The binder in this design run covers a mostly helical patch on a DUF982 domain-containing protein from Mesorhizobium. Leucines, a valine and a tryptophan make up the nonpolar part of that surface, with lysines, glutamates and a loop arginine alongside. The binder is a helical miniprotein of 82 residues.

Target sequence: MAPIWFVPPVFVKTETGVRHGCNNAKEALEQLKIWTRRGPRWHKAVTLCLSALEGDSIDPHIIRKAFEAAAKEANVYLSPE

Starting binder: SEDDEDEKDEILDLIIELYIIILEIRKRLKKKGSKKKDAISKILKIILKMLKKIFKSIVNADNYEELRKILKMLLRILLALQ

This is the structural model for those sequences.
Amino acid sequence: MAPIWFVPPVFVKTETGVRHGCNNAKEALEQLKIWTRRGPRWHKAVTLCLSALEGDSIDPHIIRKAFEAAAKEANVYLSPE
Amino acid sequence: SEDDEDEKDEILDLIIELYIIILEIRKRLKKKGSKKKDAISKILKIILKMLKKIFKSIVNADNYEELRKILKMLLRILLALQ
């Protein structure tokens, strides 16, 4: 079964300051777990990512938008350029 | 308070970890295709639903310390099954 892809990826800043591209719900959840700023956007993104990993049919664009919003909330979002 | 916020974050981390471990266990059980393993998989699905409810309602929790202890105990059990 093909993974559900974010198109385009969402780019975030890692703990070491490196630019990291997140391509799907699994990779997004791995990033969400390490962030310390956890507001409403974080909770929504985690919930959607977990539901997607459980096998729920969720539009990847919805997950991508929620993850992007969580990254901005956490001050780790990087523009695609 | 700051102590409550730290304990809330630890509980959220535990819930996410438990969720991932349970999904991995269920995935392996499906590959083996046993009747007993189907029953275990159903029980694990009930636990996932409970974890999701806790995750959504954590701000209303009365006792973070007791919840944290229960979740840590569950984590130890699931890791032993892995």

Every structure here, and every gain, loss or tie, is a computational estimate rather than a measurement. Each trial makes replacements in the reference, meaning the best design so far. Target residues are labelled as such, and all others belong to the binder.

## Trial 1: D13N+Y19F

The pair D13N+Y19F is predicted to outperform the starting design. On helix 1, D13 forms a salt bridge with target R38. Neutral N13 hydrogen-bonds to that arginine and also reaches target K33, packing against it and bonding to its backbone. F19 gives up the tyrosine's hydrogen bond to target E54 but still rests against target L50 and E54, suggesting that the hydroxyl is dispensable. Both replacements enter the reference, and either could explain the gain.

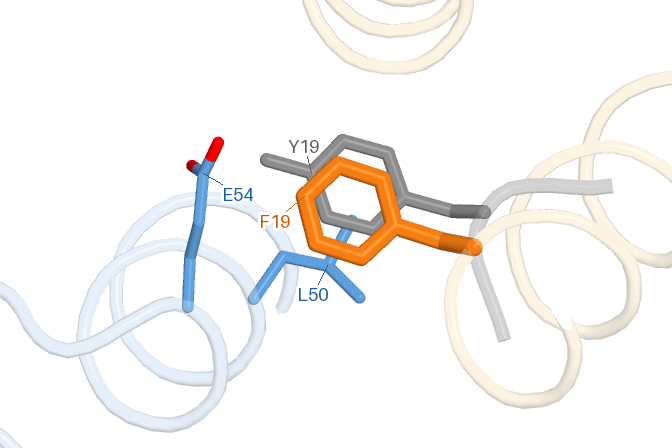
Y19F beside target L50 and E54, with the old side chain in gray, the new one in orange and target residues in blue. In every panel, a dashed line is a polar contact in that particular model; the discussion ignores those that don't recur across predictions.

## Trial 2: I16L+F19N

With I16L+F19N built in, the target is expected to find the binder a far looser partner. I16, on helix 1, nestles among target L29, K33, W42 and V46, and leucine misses the valine. N19 keeps target L50 but loses target E54. Poorer packing at both sites probably outweighs the hydrogen bonds gained elsewhere.

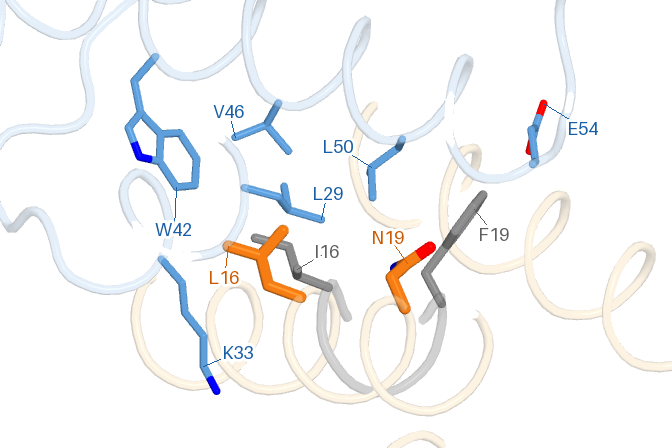
I16L+F19N with target L29, K33, W42, V46, L50 and E54.

## Trial 3: N13Y+I20V

In modelled binding, the N13Y+I20V variant is impaired. Y13 still leans on target K33 but lacks the asparagine's hydrogen bonds. Position 20, further along helix 1, only grazes the target before and after, so the lost polar contacts are the likelier cause.

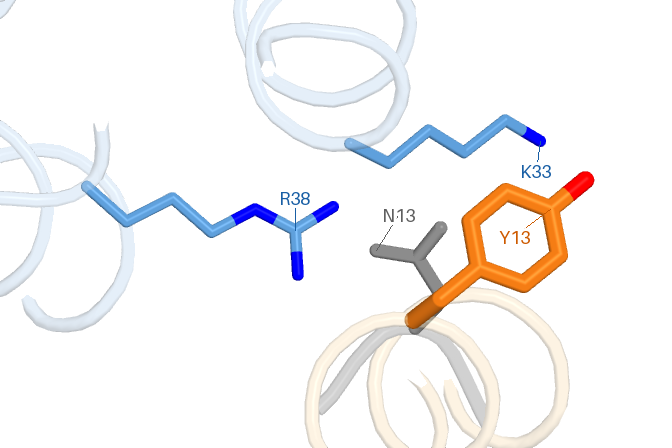
N13Y beside target K33 and R38.

## Trial 4: E17R+F19W

For E17R+F19W, predicted affinity falls relative to the reference. E17, on helix 1, forms a salt bridge with target K33, whereas arginine shares the lysine's charge and finds no lasting partner. W19 stays against target L50 and trades packing on target E54 for a hydrogen bond. Either the charge reversal or the larger ring could be responsible.

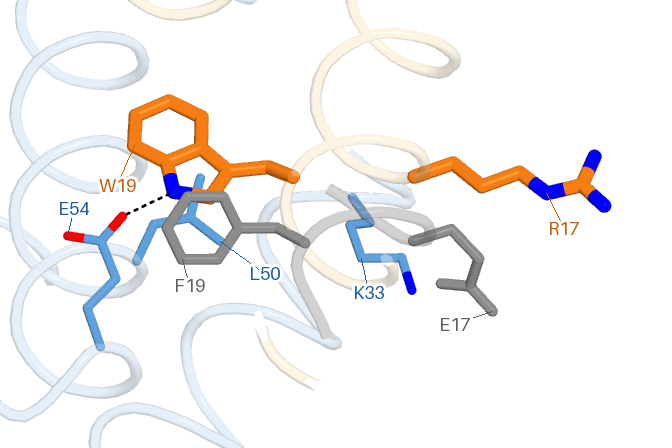
E17R+F19W with target K33, L50 and E54.

## Trial 5: L12W+F19L

Compared with the reference, L12W+F19L produces much looser computed binding. On helix 1, L12 touches target W42, and tryptophan adds target R38 and H43. Meanwhile, position 19 and L48 both lose their packing against target E54. The added contacts may fail to offset that loss, or the bulky tryptophan may itself fit poorly.

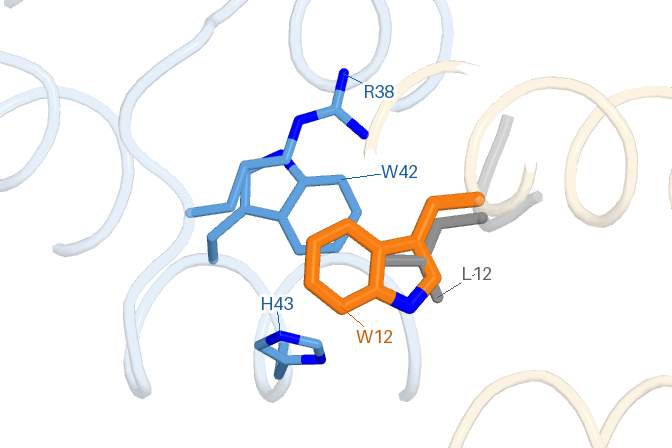
L12W among target R38, W42 and H43.

## Trial 6: L23R+L48N

The L23R+L48N form is predicted to perform far worse than the reference. L23 on helix 1 lies against target L53 and E54, and L48 on helix 2 meets the same glutamate. R23 loses the glutamate but hydrogen-bonds to the backbone of target L53, while N48 bonds to target E54. Polar groups must shed water to enter an interface, and these bonds may not repay that cost.

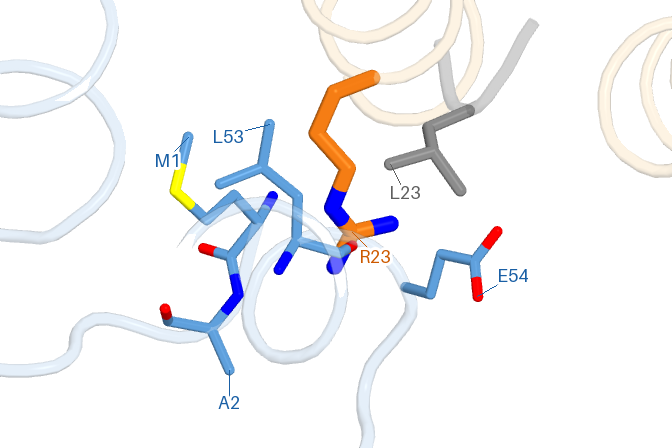
L23R with target M1, A2, L53 and E54.

## Trial 7: E17K+F19Y

The combination E17K+F19Y underperforms the reference in the predictions. K17 loses the salt bridge to target K33, and N13 loses its hold on that residue too. Restoring tyrosine at 19 swaps packing against target E54 for a hydrogen bond. As in trial 4, a positive charge at 17 is suspect but cannot be separated from the ring change.

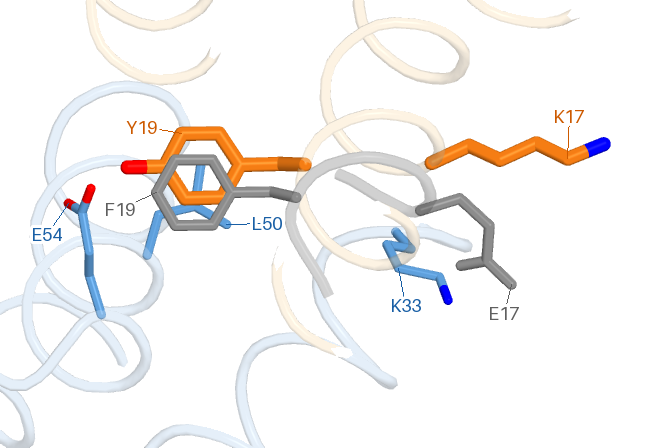
E17K+F19Y with target K33, L50 and E54.

## Trial 8: I16D+F19M

Given I16D+F19M, the binder is expected to be a much looser partner. No reliable bound arrangement emerges, so the new contacts are unknown. Aspartate would put a charge against nonpolar target L29, W42 and V46, a plausible penalty, while methionine removes the ring that covers target L50.

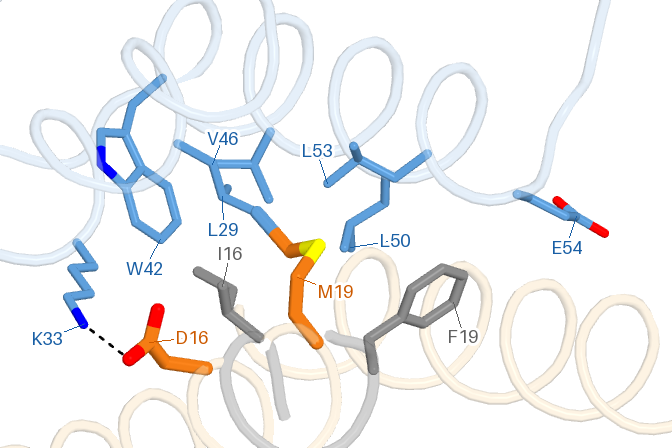
I16D+F19M with target L29, K33, W42, V46, L50, L53 and E54.

## Trial 9: E17Q+L48H

Predicted binding of E17Q+L48H is severely impaired. The binder cannot be placed with confidence, leaving only the old contacts as clues. Glutamine removes the charge that pairs with target K33, and histidine puts a polar ring where leucine meets target E54.

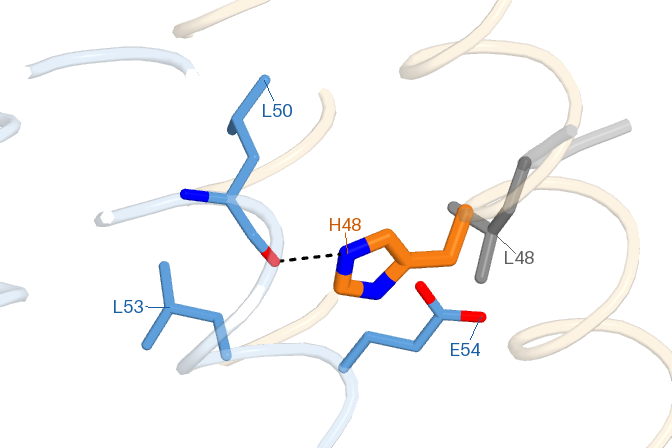
L48H near target L50, L53 and E54.

## Trial 10: I16Q+F55S

For I16Q+F55S, computed affinity falls sharply, and the binding geometry is again uncertain. In the reference, I16 and the helix 2 residue F55 both press on target W42 and V46. Making both polar probably dismantles a shared hydrophobic cluster.

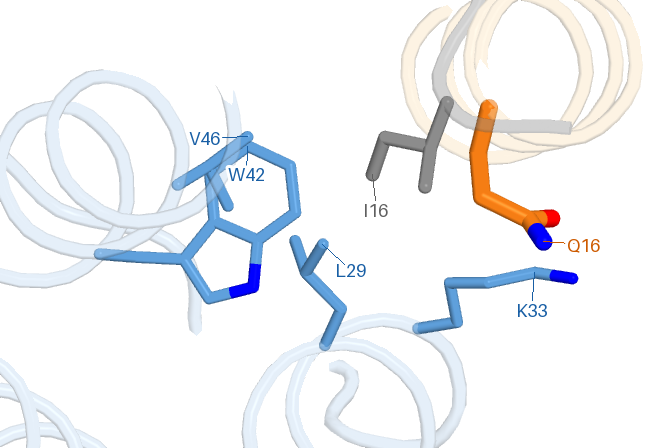
I16Q, with the variant laid onto the reference's pose, among target L29, K33, W42 and V46.

## Trial 11: K27D+L48M

Set against the reference, K27D+L48M produces tighter predicted binding. M48 packs against target E54 as leucine does, and position 27 on helix 1 has no persistent target contact in either form. Elsewhere, F19 gains target L53, I20 gains target E30 and K52 gains target L50, although D9 and N13 lose hydrogen bonds to the target's backbone. Flexible methionine may let its neighbors settle, or the charge change may act indirectly. Both replacements carry forward.

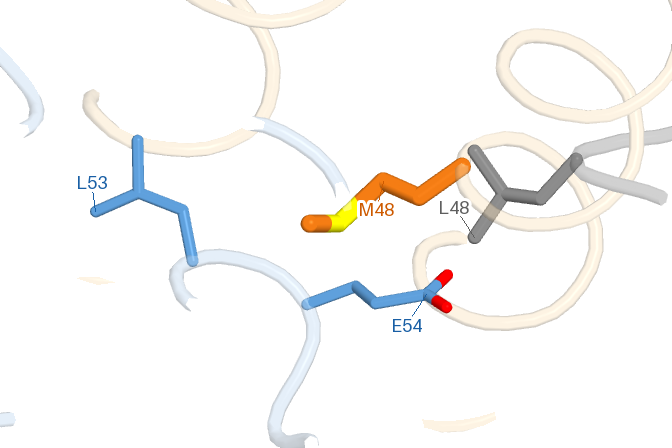
L48M beside target L53 and E54.

## Trial 12: F19I+K52N

The F19I+K52N form is modelled as performing worse than the new reference. I19 retains target L50 but loses target L53 and E54. On helix 2, K52 forms salt bridges with target E54 and D56 and a hydrogen bond with target S51. Shorter, uncharged N52 only touches target L50 and hydrogen-bonds to target E54. Both replacements appear to sacrifice useful reach.

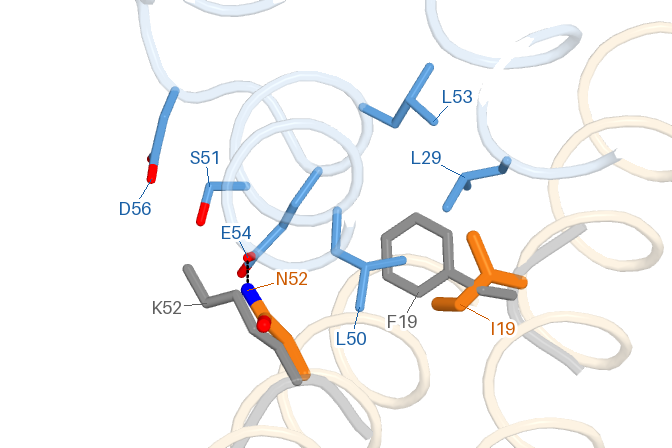
F19I+K52N with target L29, L50, S51, L53, E54 and D56.

## Trial 13: E5R+I70R

The pair E5R+I70R is predicted to roughly match the reference. Neither original residue steadily engages the target. R5 on helix 1 merely brushes target T36, and R70 on helix 3 stays out of the interface, which fits the neutral result. Neither is kept.

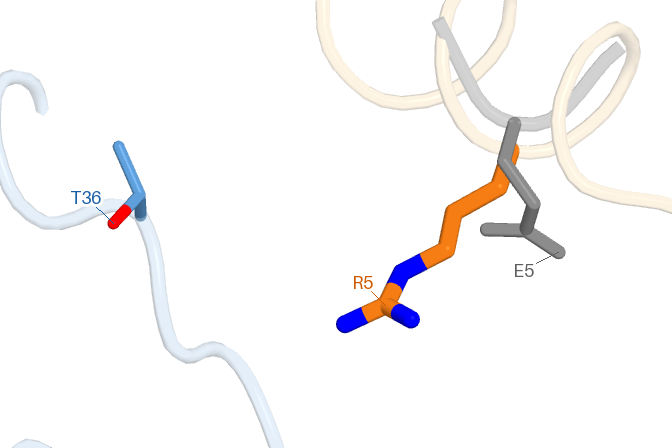
E5R near target T36.

## Trial 14: I20V+E24L

With I20V+E24L, the target is expected to find an essentially unchanged partner. Valine gives up most of I20's packing against target L29 and E30. One turn along helix 1, L24 forfeits a salt bridge with target K26, but it removes a negative charge near target E30 and contacts target M1. Gains and losses may cancel, and the reference stays.

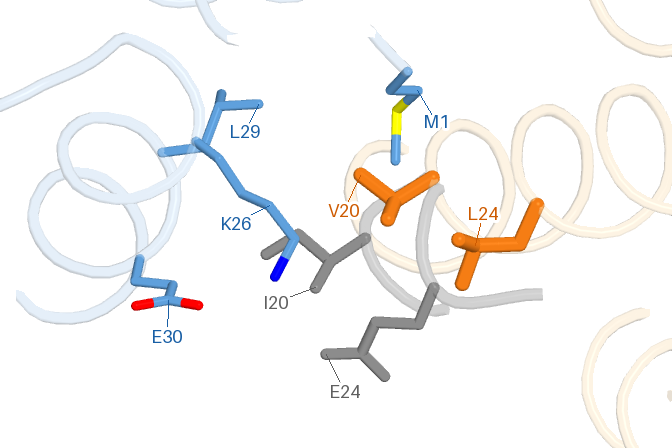
I20V+E24L with target M1, K26, L29 and E30.

## Trial 15: I16F+M48N

Modelled binding of I16F+M48N is greatly impaired. F16 touches the same target residues as isoleucine, but the binder shifts and F19 loses target L53 and E54. N48 replaces packing against that glutamate with a hydrogen bond. The ring at 16 may be too large, although N48 also appears in the poorly performing variant of trial 6.

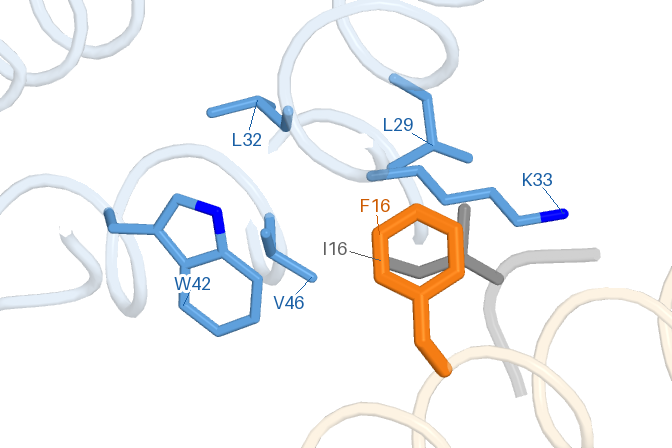
I16F among target L29, L32, K33, W42 and V46.

## Trial 16: L12S+I22A

For L12S+I22A, predicted affinity rises. Serine exchanges leucine's packing against target W42 for glancing contact with target R38 and W42. Position 22, also on helix 1, has no stable target contact either way. The contacts do not explain this gain, but both replacements join the reference.

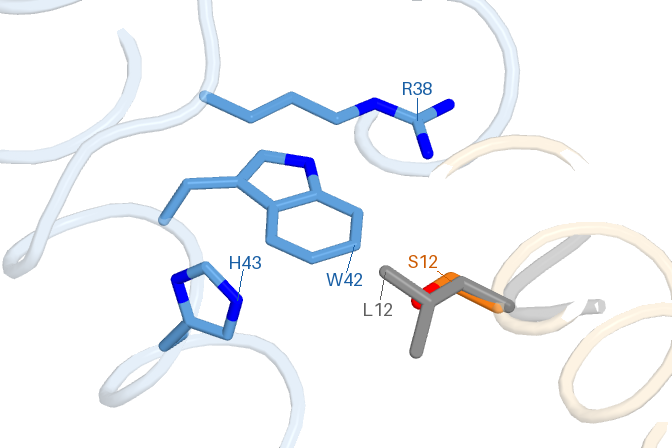
L12S beside target R38, W42 and H43.

## Trial 17: R26G+K49F

Compared with the reference, R26G+K49F produces about equivalent computed binding. On helix 1, glycine loses R26's contact with target M1 and its hydrogen bond to the backbone of target L53. On helix 2, F49 settles against target E54, which lysine only skims, perhaps compensating. The pair is not kept.

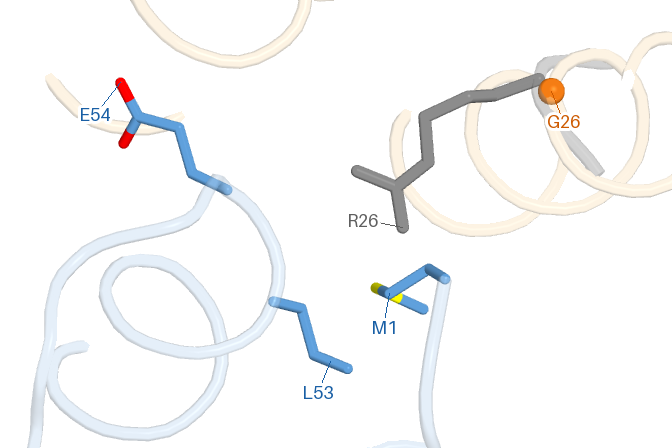
R26G with target M1, L53 and E54.

## Trial 18: I16W+K52R

The I16W+K52R form is predicted to perform far worse than the reference, with no dependable placement on the target. Arginine preserves the charge that K52 offers target E54 and D56, while tryptophan greatly enlarges the side chain facing target L29, W42 and V46. Crowding at 16 is the likelier cause, though it is not tested alone.

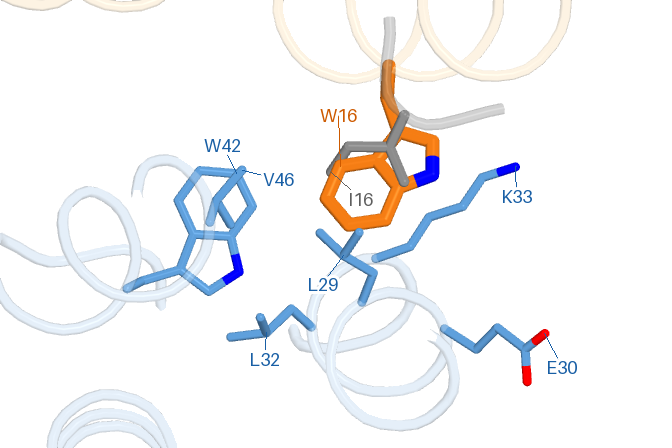
I16W among target L29, E30, L32, K33, W42 and V46.

## The final design

The best design is the reference from trial 16, carrying L12S+D13N+Y19F+I22A+K27D+L48M. It is predicted to bind far better than the start, with a confidently modelled interface.

Final binder: SEDDEDEKDEISNLIIELFIIALEIRDRLKKKGSKKKDAISKILKIIMKMLKKIFKSIVNADNYEELRKILKMLLRILLALQ

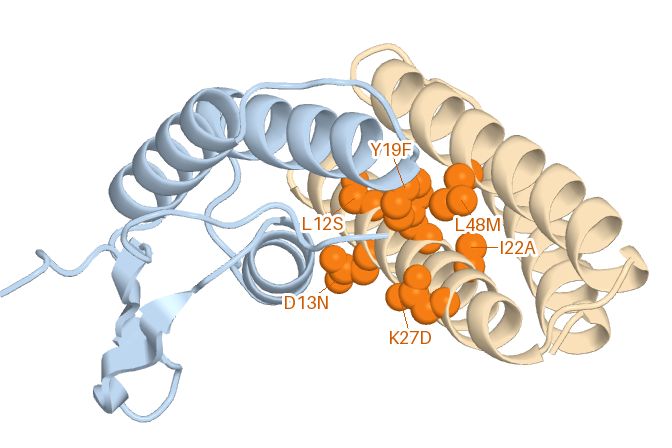
The final complex, with the target in pale blue, the binder in pale orange and side chains that differ from the start as orange spheres.

## What this target wants

The predictions favor a hydrophobic center shared by helices 1 and 2. I16 and F55 cover target W42 and V46, while F19 spans target L50, L53 and E54, supported by nonpolar L23 and M48. Around it, they favor matched polar partners: acidic D9 at target R38, the amide of N13 between target R38 and K33, acidic E17 near target K33, and long, positive K52 at target E54 and D56. Small side chains suffice at 12 and 22.

Because replacements come in pairs, lessons about single positions remain inferences. Still, every variant that replaces I16 or puts a polar residue at 48 fares far worse in the predictions, and all those that replace F19 or E17 lose ground. They suggest avoiding changes of shape or polarity at 16, positive charge at 17, and hydrogen bonds bought at the expense of central nonpolar packing.